# An antibody Fv against a TFIIS N-terminal domain

The end of a helix poses a mixed chemical problem: its nonpolar side chains favor burial, while its exposed backbone needs hydrogen bonds, from water or from a partner. Our site, on a TFIIS N-terminal domain-containing protein from Streblomastix strix, includes such a helix end, with charged residues close by.

The target sequence: MKIPDQFRSQVIEQLKLLSEDQSNINILLSSIALARLSECKENHTDIVSGNFPNIFRKLISSDYLRIIDQGMMLALNLLHLGTDETRIIVKEGVPSYVVVGLLQNRDKRIALTAQLLDQWLLAIS

The starting Fv: VH: EVQLVQSGAEVKKPGESLKISCKGSGYTSTTSSFGWVRQMPGEGLEWLGIINPGDGRTKYSPSFQGQVTISVDKSINTAYLHWSSLKASDTAMYFCARWKFFYSPYDDDDDNNVPWGQGTLVTVSS VL: EIQMTQSPSTLSASVGDRVTITCRASQSIYDDLAWYQQKPGKAPKLLIYKASSLLSGVPSRFSASGSGTEFTLTISGLQPDDFATYYCQQSLLIPYAFGQGTKVEIK

The predicted pose of the binder on its target:
Amino acid sequence: MKIPDQFRSQVIEQLKLLSEDQSNINILLSSIALARLSECKENHTDIVSGNFPNIFRKLISSDYLRIIDQGMMLALNLLHLGTDETRIIVKEGVPSYVVVGLLQNRDKRIALTAQLLDQWLLAIS
Amino acid sequence: EVQLVQSGAEVKKPGESLKISCKGSGYTSTTSSFGWVRQMPGEGLEWLGIINPGDGRTKYSPSFQGQVTISVDKSINTAYLHWSSLKASDTAMYFCARWKFFYSPYDDDDDNNVPWGQGTLVTVSS
Amino acid sequence: EIQMTQSPSTLSASVGDRVTITCRASQSIYDDLAWYQQKPGKAPKLLIYKASSLLSGVPSRFSASGSGTEFTLTISGLQPDDFATYYCQQSLLIPYAFGQGTKVEIK
């Protein structure tokens, strides 16, 4: 999903602000959008800039499985499609204790996705 | 070009300890770990485990958990496989490799390779 | 753990033959499968990653296909350099697993 170059930073920054909202529906909607935007490499620099580690931590520490899922999908897209620099930023922002906890999640899809994320962290030096 | 050079062949007795090494050189991707593979005489390949050279995290195959220790000295880009007490059944060829777990359509073909060391023959006999 | 079953264990063939090796996973591994070639006394060498992608420098007579649980490696026009043992390896989840190997021998 591409954004016209002149609006990219503004759109992504607004979505990152929405991810810090009090409303879980707004957090979910912004997480879905950020995860979809991360499918496009041109968006990665804006996504991982600034307070990305705090945003990511909030998403995967959510009480809501759908938000956790989108947060992990966001990280996996950045790791899979990203540059080595992006991969290092994602690894440094991922709280390993949270991911380890998700490996034991009763939802099998969440547990599998957490296992894939954990494997990526093992791969990144 | 990534190269992995392993320590030389070892002849040991049961109960002795052993540490073999795998030294990496050349370009290394930030997305690869040192892994170890065993090949018993006349048999196939068995994945033993890996270590992340950046933070020292390890994962072992359940069959080998507690039987060997994988470690790394990142200052010299060298991984180790260590036995505290060898058994005759440890007689095998041991390979190291720089494992790549995931592939990106944006990675170069050379980044998709898994380079291997030349192997270290370990013989354990009374 | 994901188990890999490879067949045949041994295959006798002549130069110029078309040979096919199969590999089955105990659960879906999507396209996360690699094929390796190993000659006696040497380290394995990666030929194919992601089920069907040839590594640069691998001869075009090698091809592979499959997804899910069923995978094949094909050598079209076998050459003397191709007599070796071939392994499939699942690359979805740690612990990784290899098939038991297929030795391709000269007839």

Nothing here is measured in the lab; the structures and the outcomes are both computed predictions. Binder residues carry HC or LC for the heavy or light chain, and residues without a chain label belong to the target. Numbering runs sequentially along each chain, with no antibody scheme. Each step starts from the incumbent, the best design so far, and is judged against it.

## The heavy chain along the terminal helix

In step 1, HC Ile50 to Met, HC Phe102 to Ile and HC Ser104 to Asn together weaken predicted binding greatly. In the starting design, HC Ile50 rests against Leu122, HC Phe102 lies on Trp120, and HC Ser104 hydrogen bonds to the His80 backbone. The variant cannot be placed reliably on the target, so we cannot tell which change matters. The starting design remains the incumbent.

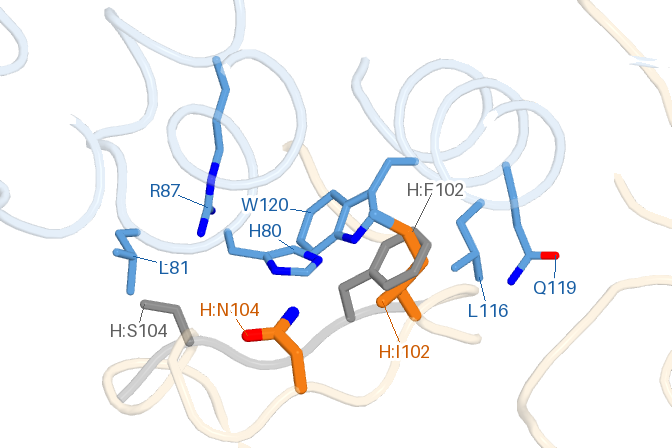
HC Phe102 to Ile and HC Ser104 to Asn near His80, Arg87 and Trp120, with old side chains gray, new ones orange and target residues blue. Dashes in these pictures mark polar contacts in a single prediction; some don't hold up in repeat predictions, and the text doesn't count them.

Should we instead swap HC Ser32 to Gln, HC Ser33 to Leu and LC Tyr96 to Asn, recognition is predicted to improve. HC position 33 trades a hydrogen bond to the Leu122 backbone for nonpolar contact with Ala123. HC position 32 loses its backbone hydrogen bonds with Ala123 and Ser125, and LC position 96 its faint touch on Gln119. Nearby, HC Thr30 settles against Asp84 and HC Phe101 against Gln119, while HC Asn52 eases off Leu122. Covering the small alanine with a leucine plausibly pays for the lost bonds, though no swap is isolated. All three carry forward.

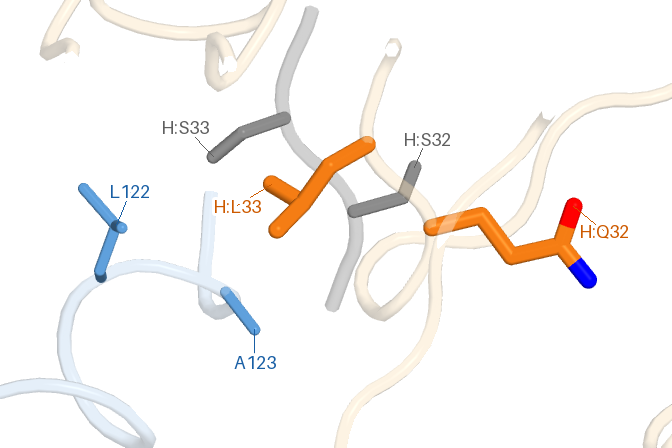
HC Ser33 to Leu and HC Ser32 to Gln, shown with Leu122 and Ala123.

The double substitution of step 3, HC Gly54 to Tyr and HC Phe101 to Trp, is about neutral for predicted affinity. The tyrosine leans on Ser125, which glycine only grazes, and the tryptophan meets the same Gln119, Trp120 and Ala123 as the smaller ring. Meanwhile HC Asp55 loses its salt bridge to Lys91, HC Asn52 its bond to the Ile124 backbone, and HC Thr30 its contact with Asp84. Gains and losses may cancel, and neither swap is kept.

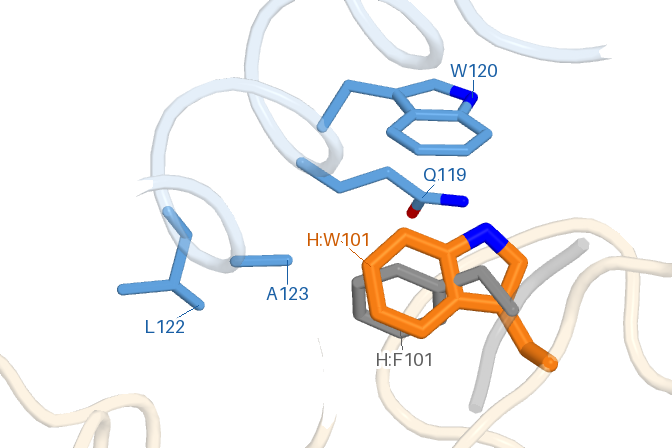
HC Phe101 to Trp beside Gln119, Trp120, Leu122 and Ala123.

HC Phe102 to Trp with LC Tyr30 to Asp is worth a look, because the pair improves modelled binding. The contacts do not readily explain it. The phenylalanine touches His80 and Trp120, the new indole holds steadily only to Trp120, and neither residue at LC position 30 engages the target. HC Arg57 takes over the Ile124 backbone bond from HC Asn52, while HC Asp55 parts from Lys91 and HC Lys59 from Leu122. Both swaps enter the incumbent, with the credit unassigned.

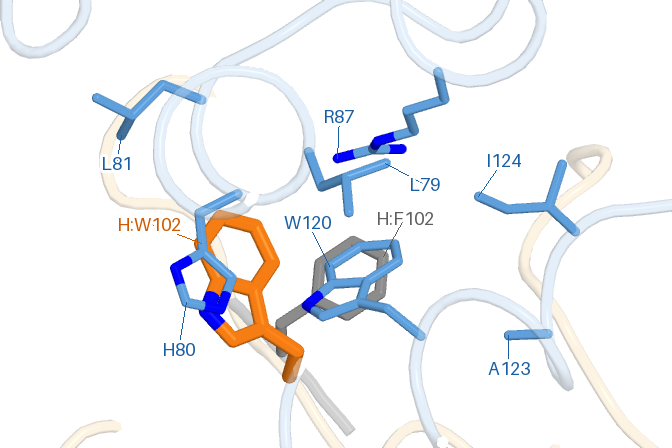
HC Phe102 to Trp among Leu79, His80, Arg87, Trp120, Ala123 and Ile124.

In step 5, HC Phe101 to Met alone strengthens predicted binding. Methionine keeps Gln119 and Trp120 but gives up Ala123. Its neighbor HC Trp102 now reaches Arg87 and Ile124, and the HC Tyr103 backbone bonds to His80, although LC Leu92 slips off Leu116. My reading is that a slimmer, flexible side chain lets the adjacent indole seat more fully. The methionine is kept.

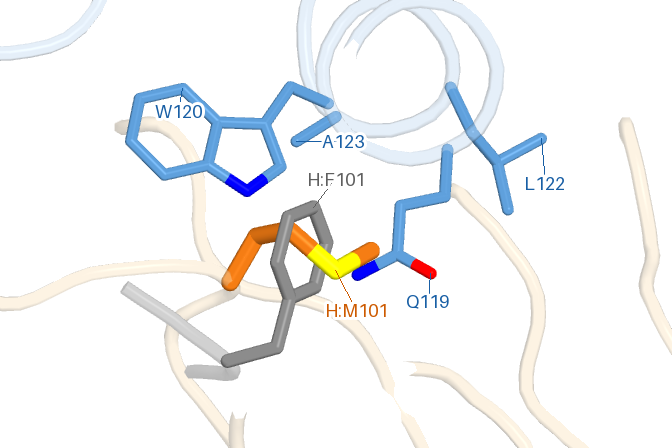
HC Phe101 to Met beside Gln119, Trp120, Leu122 and Ala123.

## The loops around His80 and Leu81

Should HC Thr31 to Ile, HC Pro105 to Gly and HC Tyr106 to Val be made together, predicted recognition deteriorates sharply. The isoleucine, like the threonine, only brushes Arg87, Ala123 and Ile124. The other swaps remove both the proline and tyrosine rings from Leu81, along with the tyrosine's contact with Lys41. HC Trp102 also loses His80, Arg87 and Ala123, so the glycine may loosen the whole loop. New contacts from HC Met101 to Ala123 and LC Leu92 to Leu116 do not compensate, and the incumbent stands.

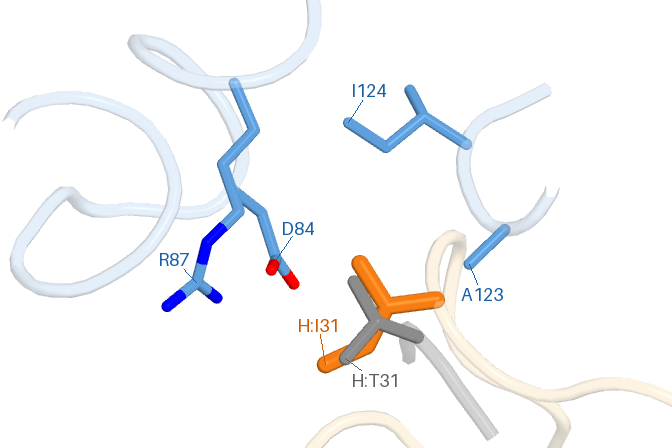
HC Thr31 to Ile, shown with Asp84, Arg87, Ala123 and Ile124.

In step 7, the substitutions HC Leu33 to Phe, HC Ser104 to Ala and LC Ile94 to Pro greatly reduce expected affinity. In the incumbent, the leucine covers Ala123, the serine skims His80 and Arg87, and the isoleucine both lies against Gln119 and bonds to it through the backbone. The variant has no dependable placement. Proline lacks an amide hydrogen and phenylalanine could crowd Ala123, but both explanations are conjecture. None is kept.

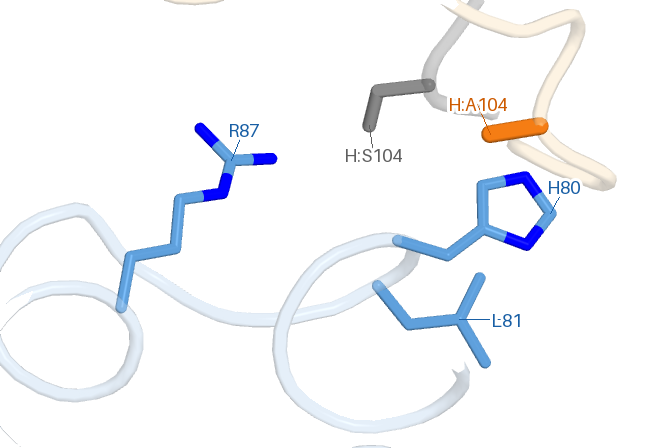
HC Ser104 to Ala near His80, Leu81 and Arg87.

HC Trp102 to Gln with HC Tyr106 to Val deserves a look, because it badly impairs predicted binding. The incumbent's indole spans Leu79, His80, Arg87, Trp120, Ala123 and Ile124. Glutamine hydrogen bonds to His80 but covers only that residue and Trp120. Valine again reaches neither Lys41 nor Leu81, while HC Pro105 leaves Leu81 and HC Tyr103 loses its backbone bond. HC Thr31 and HC Met101 pick up some of the vacated surface. The loss of broad aromatic faces is the likely cost, and both swaps are dropped.

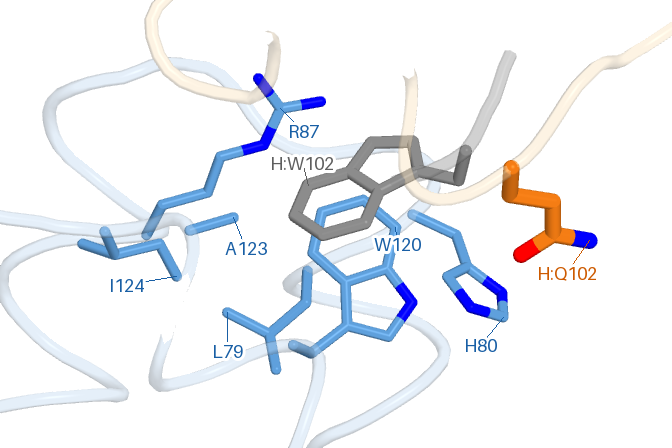
HC Trp102 to Gln among Leu79, His80, Arg87, Trp120, Ala123 and Ile124.

## CDR-H2 at the helix end

In step 9, HC Gly54 to Tyr, HC Arg57 to Lys and HC Ser104 to Leu weaken computed binding severely. The arginine lies on Leu122 and hydrogen bonds to the backbone of Leu121, Leu122 and Ile124, effectively capping the helix. Lysine does none of this, yet still sits near the like charge of Lys91, which suggests that the guanidinium's spread of donors matters more than its charge. The tyrosine meets Ser125, the leucine makes only glancing contacts, and HC Met101 loses Trp120. Although HC Asp55 regains its salt bridge, the incumbent holds.

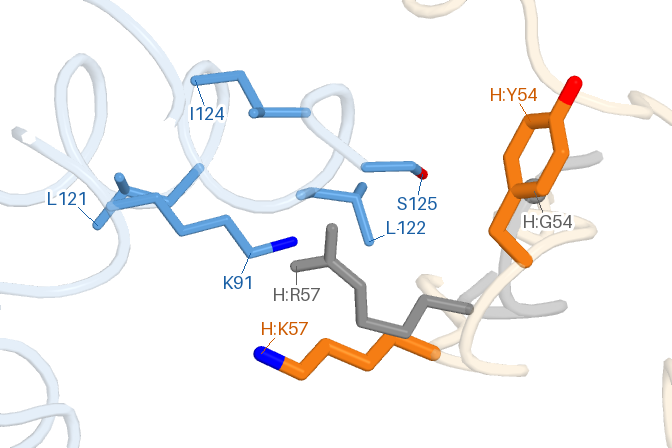
HC Arg57 to Lys and HC Gly54 to Tyr near Lys91, Leu121, Leu122, Ile124 and Ser125.

## CDR-L3 and the surface around Leu116 and Gln119

Should we swap LC Leu93 to His, recognition is expected to deteriorate markedly. The leucine sits against Gln115 and Leu116, whereas the histidine variant finds no trustworthy position on the target. A flat, polar ring probably suits this largely aliphatic patch poorly. Leucine stays.

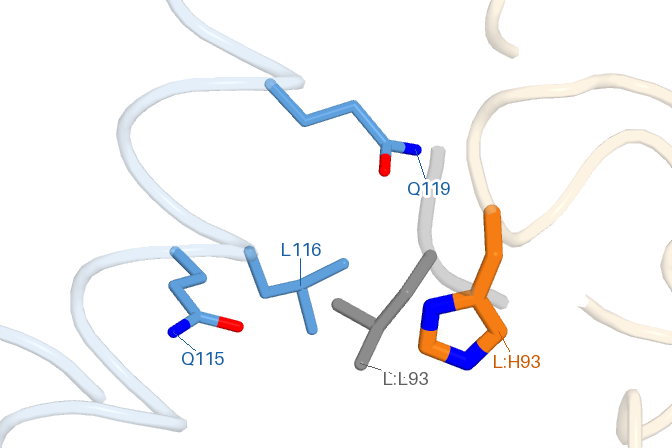
LC Leu93 to His beside Gln115, Leu116 and Gln119.

In step 11, the LC Leu93 to Val substitution strongly reduces predicted affinity. Valine keeps Gln115 but loses Leu116, and LC Leu92 moving onto Leu116 does not rescue it. Since valine is also nonpolar, the position appears to need leucine's reach and shape as well as its greasiness. The incumbent is unchanged.

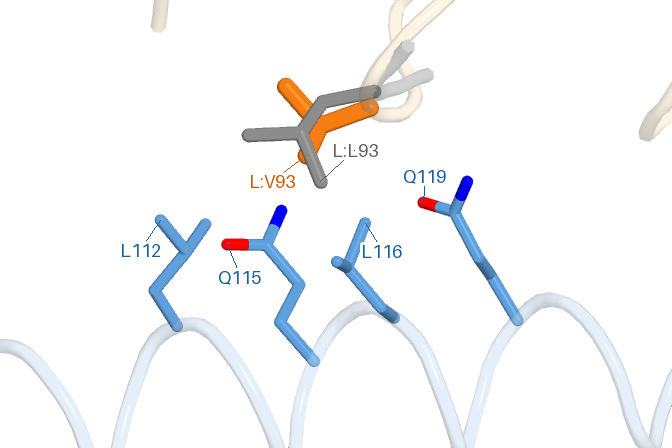
LC Leu93 to Val, shown with Leu112, Gln115, Leu116 and Gln119.

LC Leu92 to Met with LC Asn96 to Tyr is worth a look, because it hardly moves modelled binding. LC position 92 bonds to Gln119 through its backbone, which either residue can supply. The restored tyrosine adds a hydrogen bond to Gln119 where asparagine has no lasting contact, and HC Leu33 gains Leu122. The new bond may simply replace one to water. Neither swap is adopted.

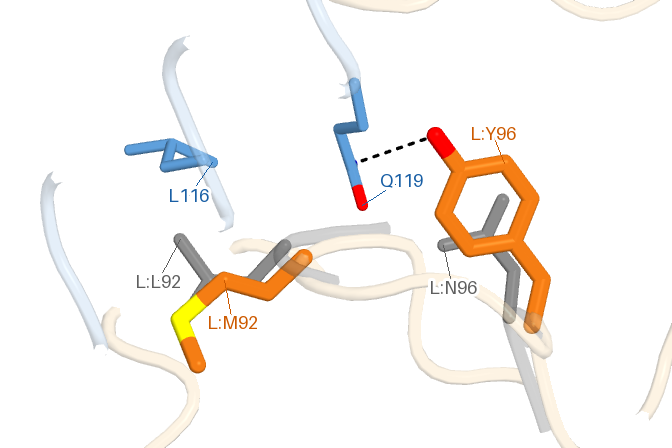
LC Leu92 to Met and LC Asn96 to Tyr, shown with Leu116 and Gln119.

In step 13, HC Met101 to Leu and LC Ile94 to Leu leave predicted binding essentially unchanged. HC Leu101 retains Trp120 but not Gln119, and HC Trp102 comes off Arg87. LC Leu94 preserves both the backbone bond and the side-chain contact with Gln119. Both positions seem to tolerate a nonpolar residue of similar size, but the incumbent stays.

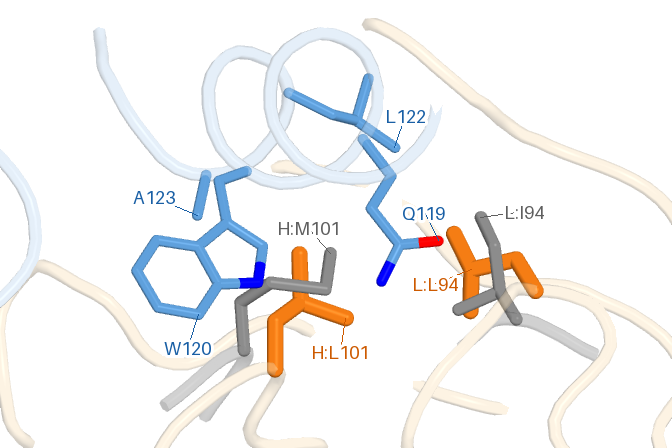
HC Met101 to Leu and LC Ile94 to Leu near Gln119, Trp120, Leu122 and Ala123.

## Around the rim of the site

Should HC Thr31 to Val, HC Ser104 to His and LC Ile94 to Val be combined, predicted recognition falls steeply. HC Val31 loses threonine's light touches on Arg87, Ala123 and Ile124. The histidine presses on His80, which serine only skims, and HC Trp102 loses Ile124. LC Val94 keeps the backbone bond but no longer covers Gln119, while LC Leu92 gains Leu116. Either crowding near the indole or the shorter LC side chain could contribute, and all three swaps are discarded.

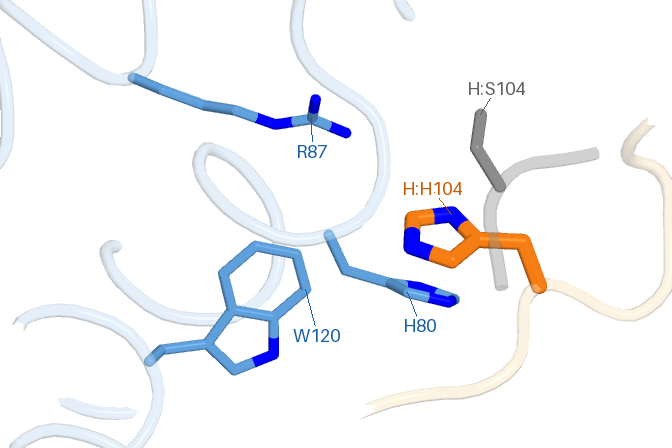
HC Ser104 to His beside His80, Arg87 and Trp120.

Taken alone in step 15, the LC Leu92 to Met substitution is roughly neutral for computed affinity. The backbone bond to Gln119 persists and no other contact changes, as we would expect if this position works mainly through its main chain. The incumbent is retained.

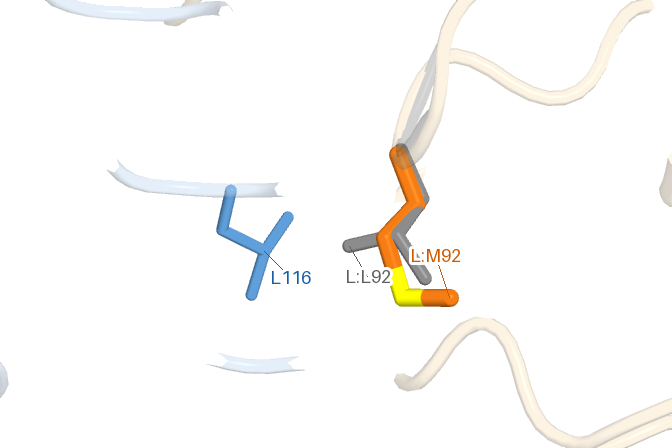
LC Leu92 to Met, shown with Leu116.

HC Gly54 to Asn with HC Arg57 to Leu merits a look, because it greatly impairs predicted binding. No reliable complex emerges, so we have only the old contacts to reason from. The glycine scarcely meets Ser125, whereas the arginine caps the helix with bonds that a leucine side chain cannot make. That fits the lysine result in step 9, but both variants also replace HC Gly54, so the arginine's role remains an inference. Neither swap is kept.

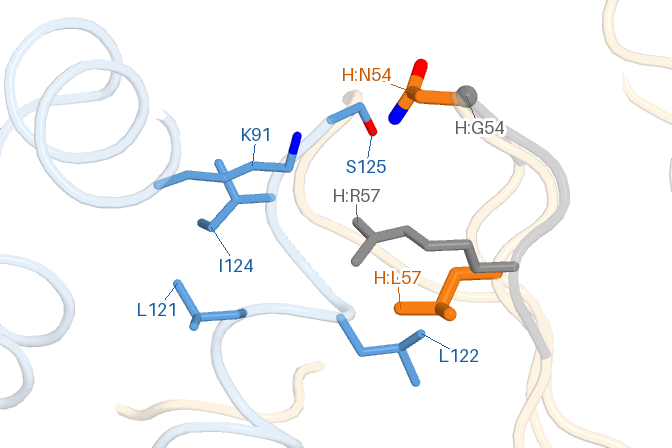
HC Arg57 to Leu and HC Gly54 to Asn, laid onto the earlier design's pose, with Lys91, Leu121, Leu122, Ile124 and Ser125.

In step 17, HC Thr30 to Ala, HC Gln32 to Ser and LC Leu92 to Met strengthen predicted binding. The alanine lightly touches Asp84 and Ala123, where the threonine by now has no stable contact, and HC Thr31 settles against Arg87. Neither residue at HC position 32 engages the target steadily, and LC Met92 keeps its backbone bond. Because the methionine is neutral alone, I suspect a small adjustment of CDR-H1, though these contacts explain little. All three carry forward.

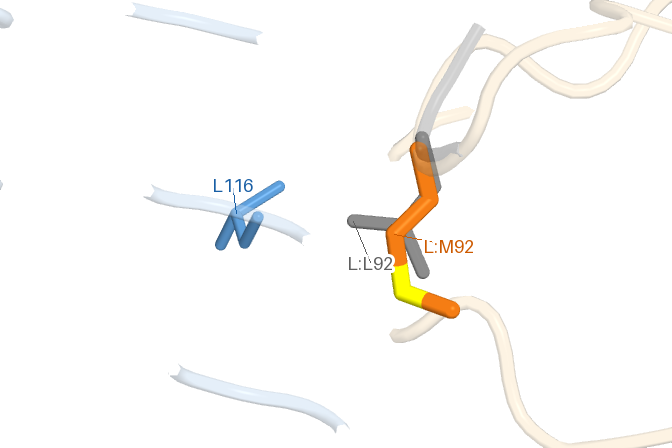
LC Leu92 to Met, drawn with Leu116.

## The whole interface

The design from step 17 is the best overall, predicted to bind far better than the start and with a confidently modelled interface. It differs from the start by HC Ala30, HC Leu33, HC Met101, HC Trp102, LC Asp30, LC Met92 and LC Asn96.

Its sequence: VH: EVQLVQSGAEVKKPGESLKISCKGSGYTSATSLFGWVRQMPGEGLEWLGIINPGDGRTKYSPSFQGQVTISVDKSINTAYLHWSSLKASDTAMYFCARWKMWYSPYDDDDDNNVPWGQGTLVTVSS VL: EIQMTQSPSTLSASVGDRVTITCRASQSIDDDLAWYQQKPGKAPKLLIYKASSLLSGVPSRFSASGSGTEFTLTISGLQPDDFATYYCQQSMLIPNAFGQGTKVEIK

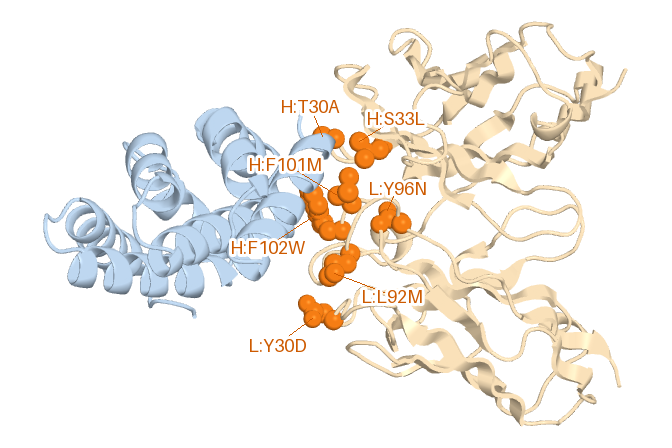
The whole final complex, with the target pale blue, the binder pale orange and side chains that differ from the start as orange spheres.

The predictions favor a broad aromatic at HC position 102, bridging from His80 and Arg87 to Trp120, with a slimmer nonpolar neighbor at HC position 101. Methionine outperforms phenylalanine there, and leucine appears tolerable. Around this core, the best design covers Ala123 with HC Leu33, Leu122 with HC Ile50, and Leu81 with HC Pro105 and HC Tyr106. At the helix end, the models favor donors for the exposed backbone, supplied by HC Arg57 and HC Asn52.

On the light chain, the clearest predicted preference is LC Leu93 against Leu112, Gln115 and Leu116, where histidine and valine are both to be avoided. LC positions 92 and 94 accept some nonpolar variation while their backbones hold Gln119. The other warnings come from combined swaps and are less certain: shrinking the aromatics at HC positions 102 and 106, replacing HC Arg57, or putting proline at LC position 94. Every variant that replaces HC Ser104 also fares far worse, always alongside other swaps, so the predictions favor leaving that small polar residue in place.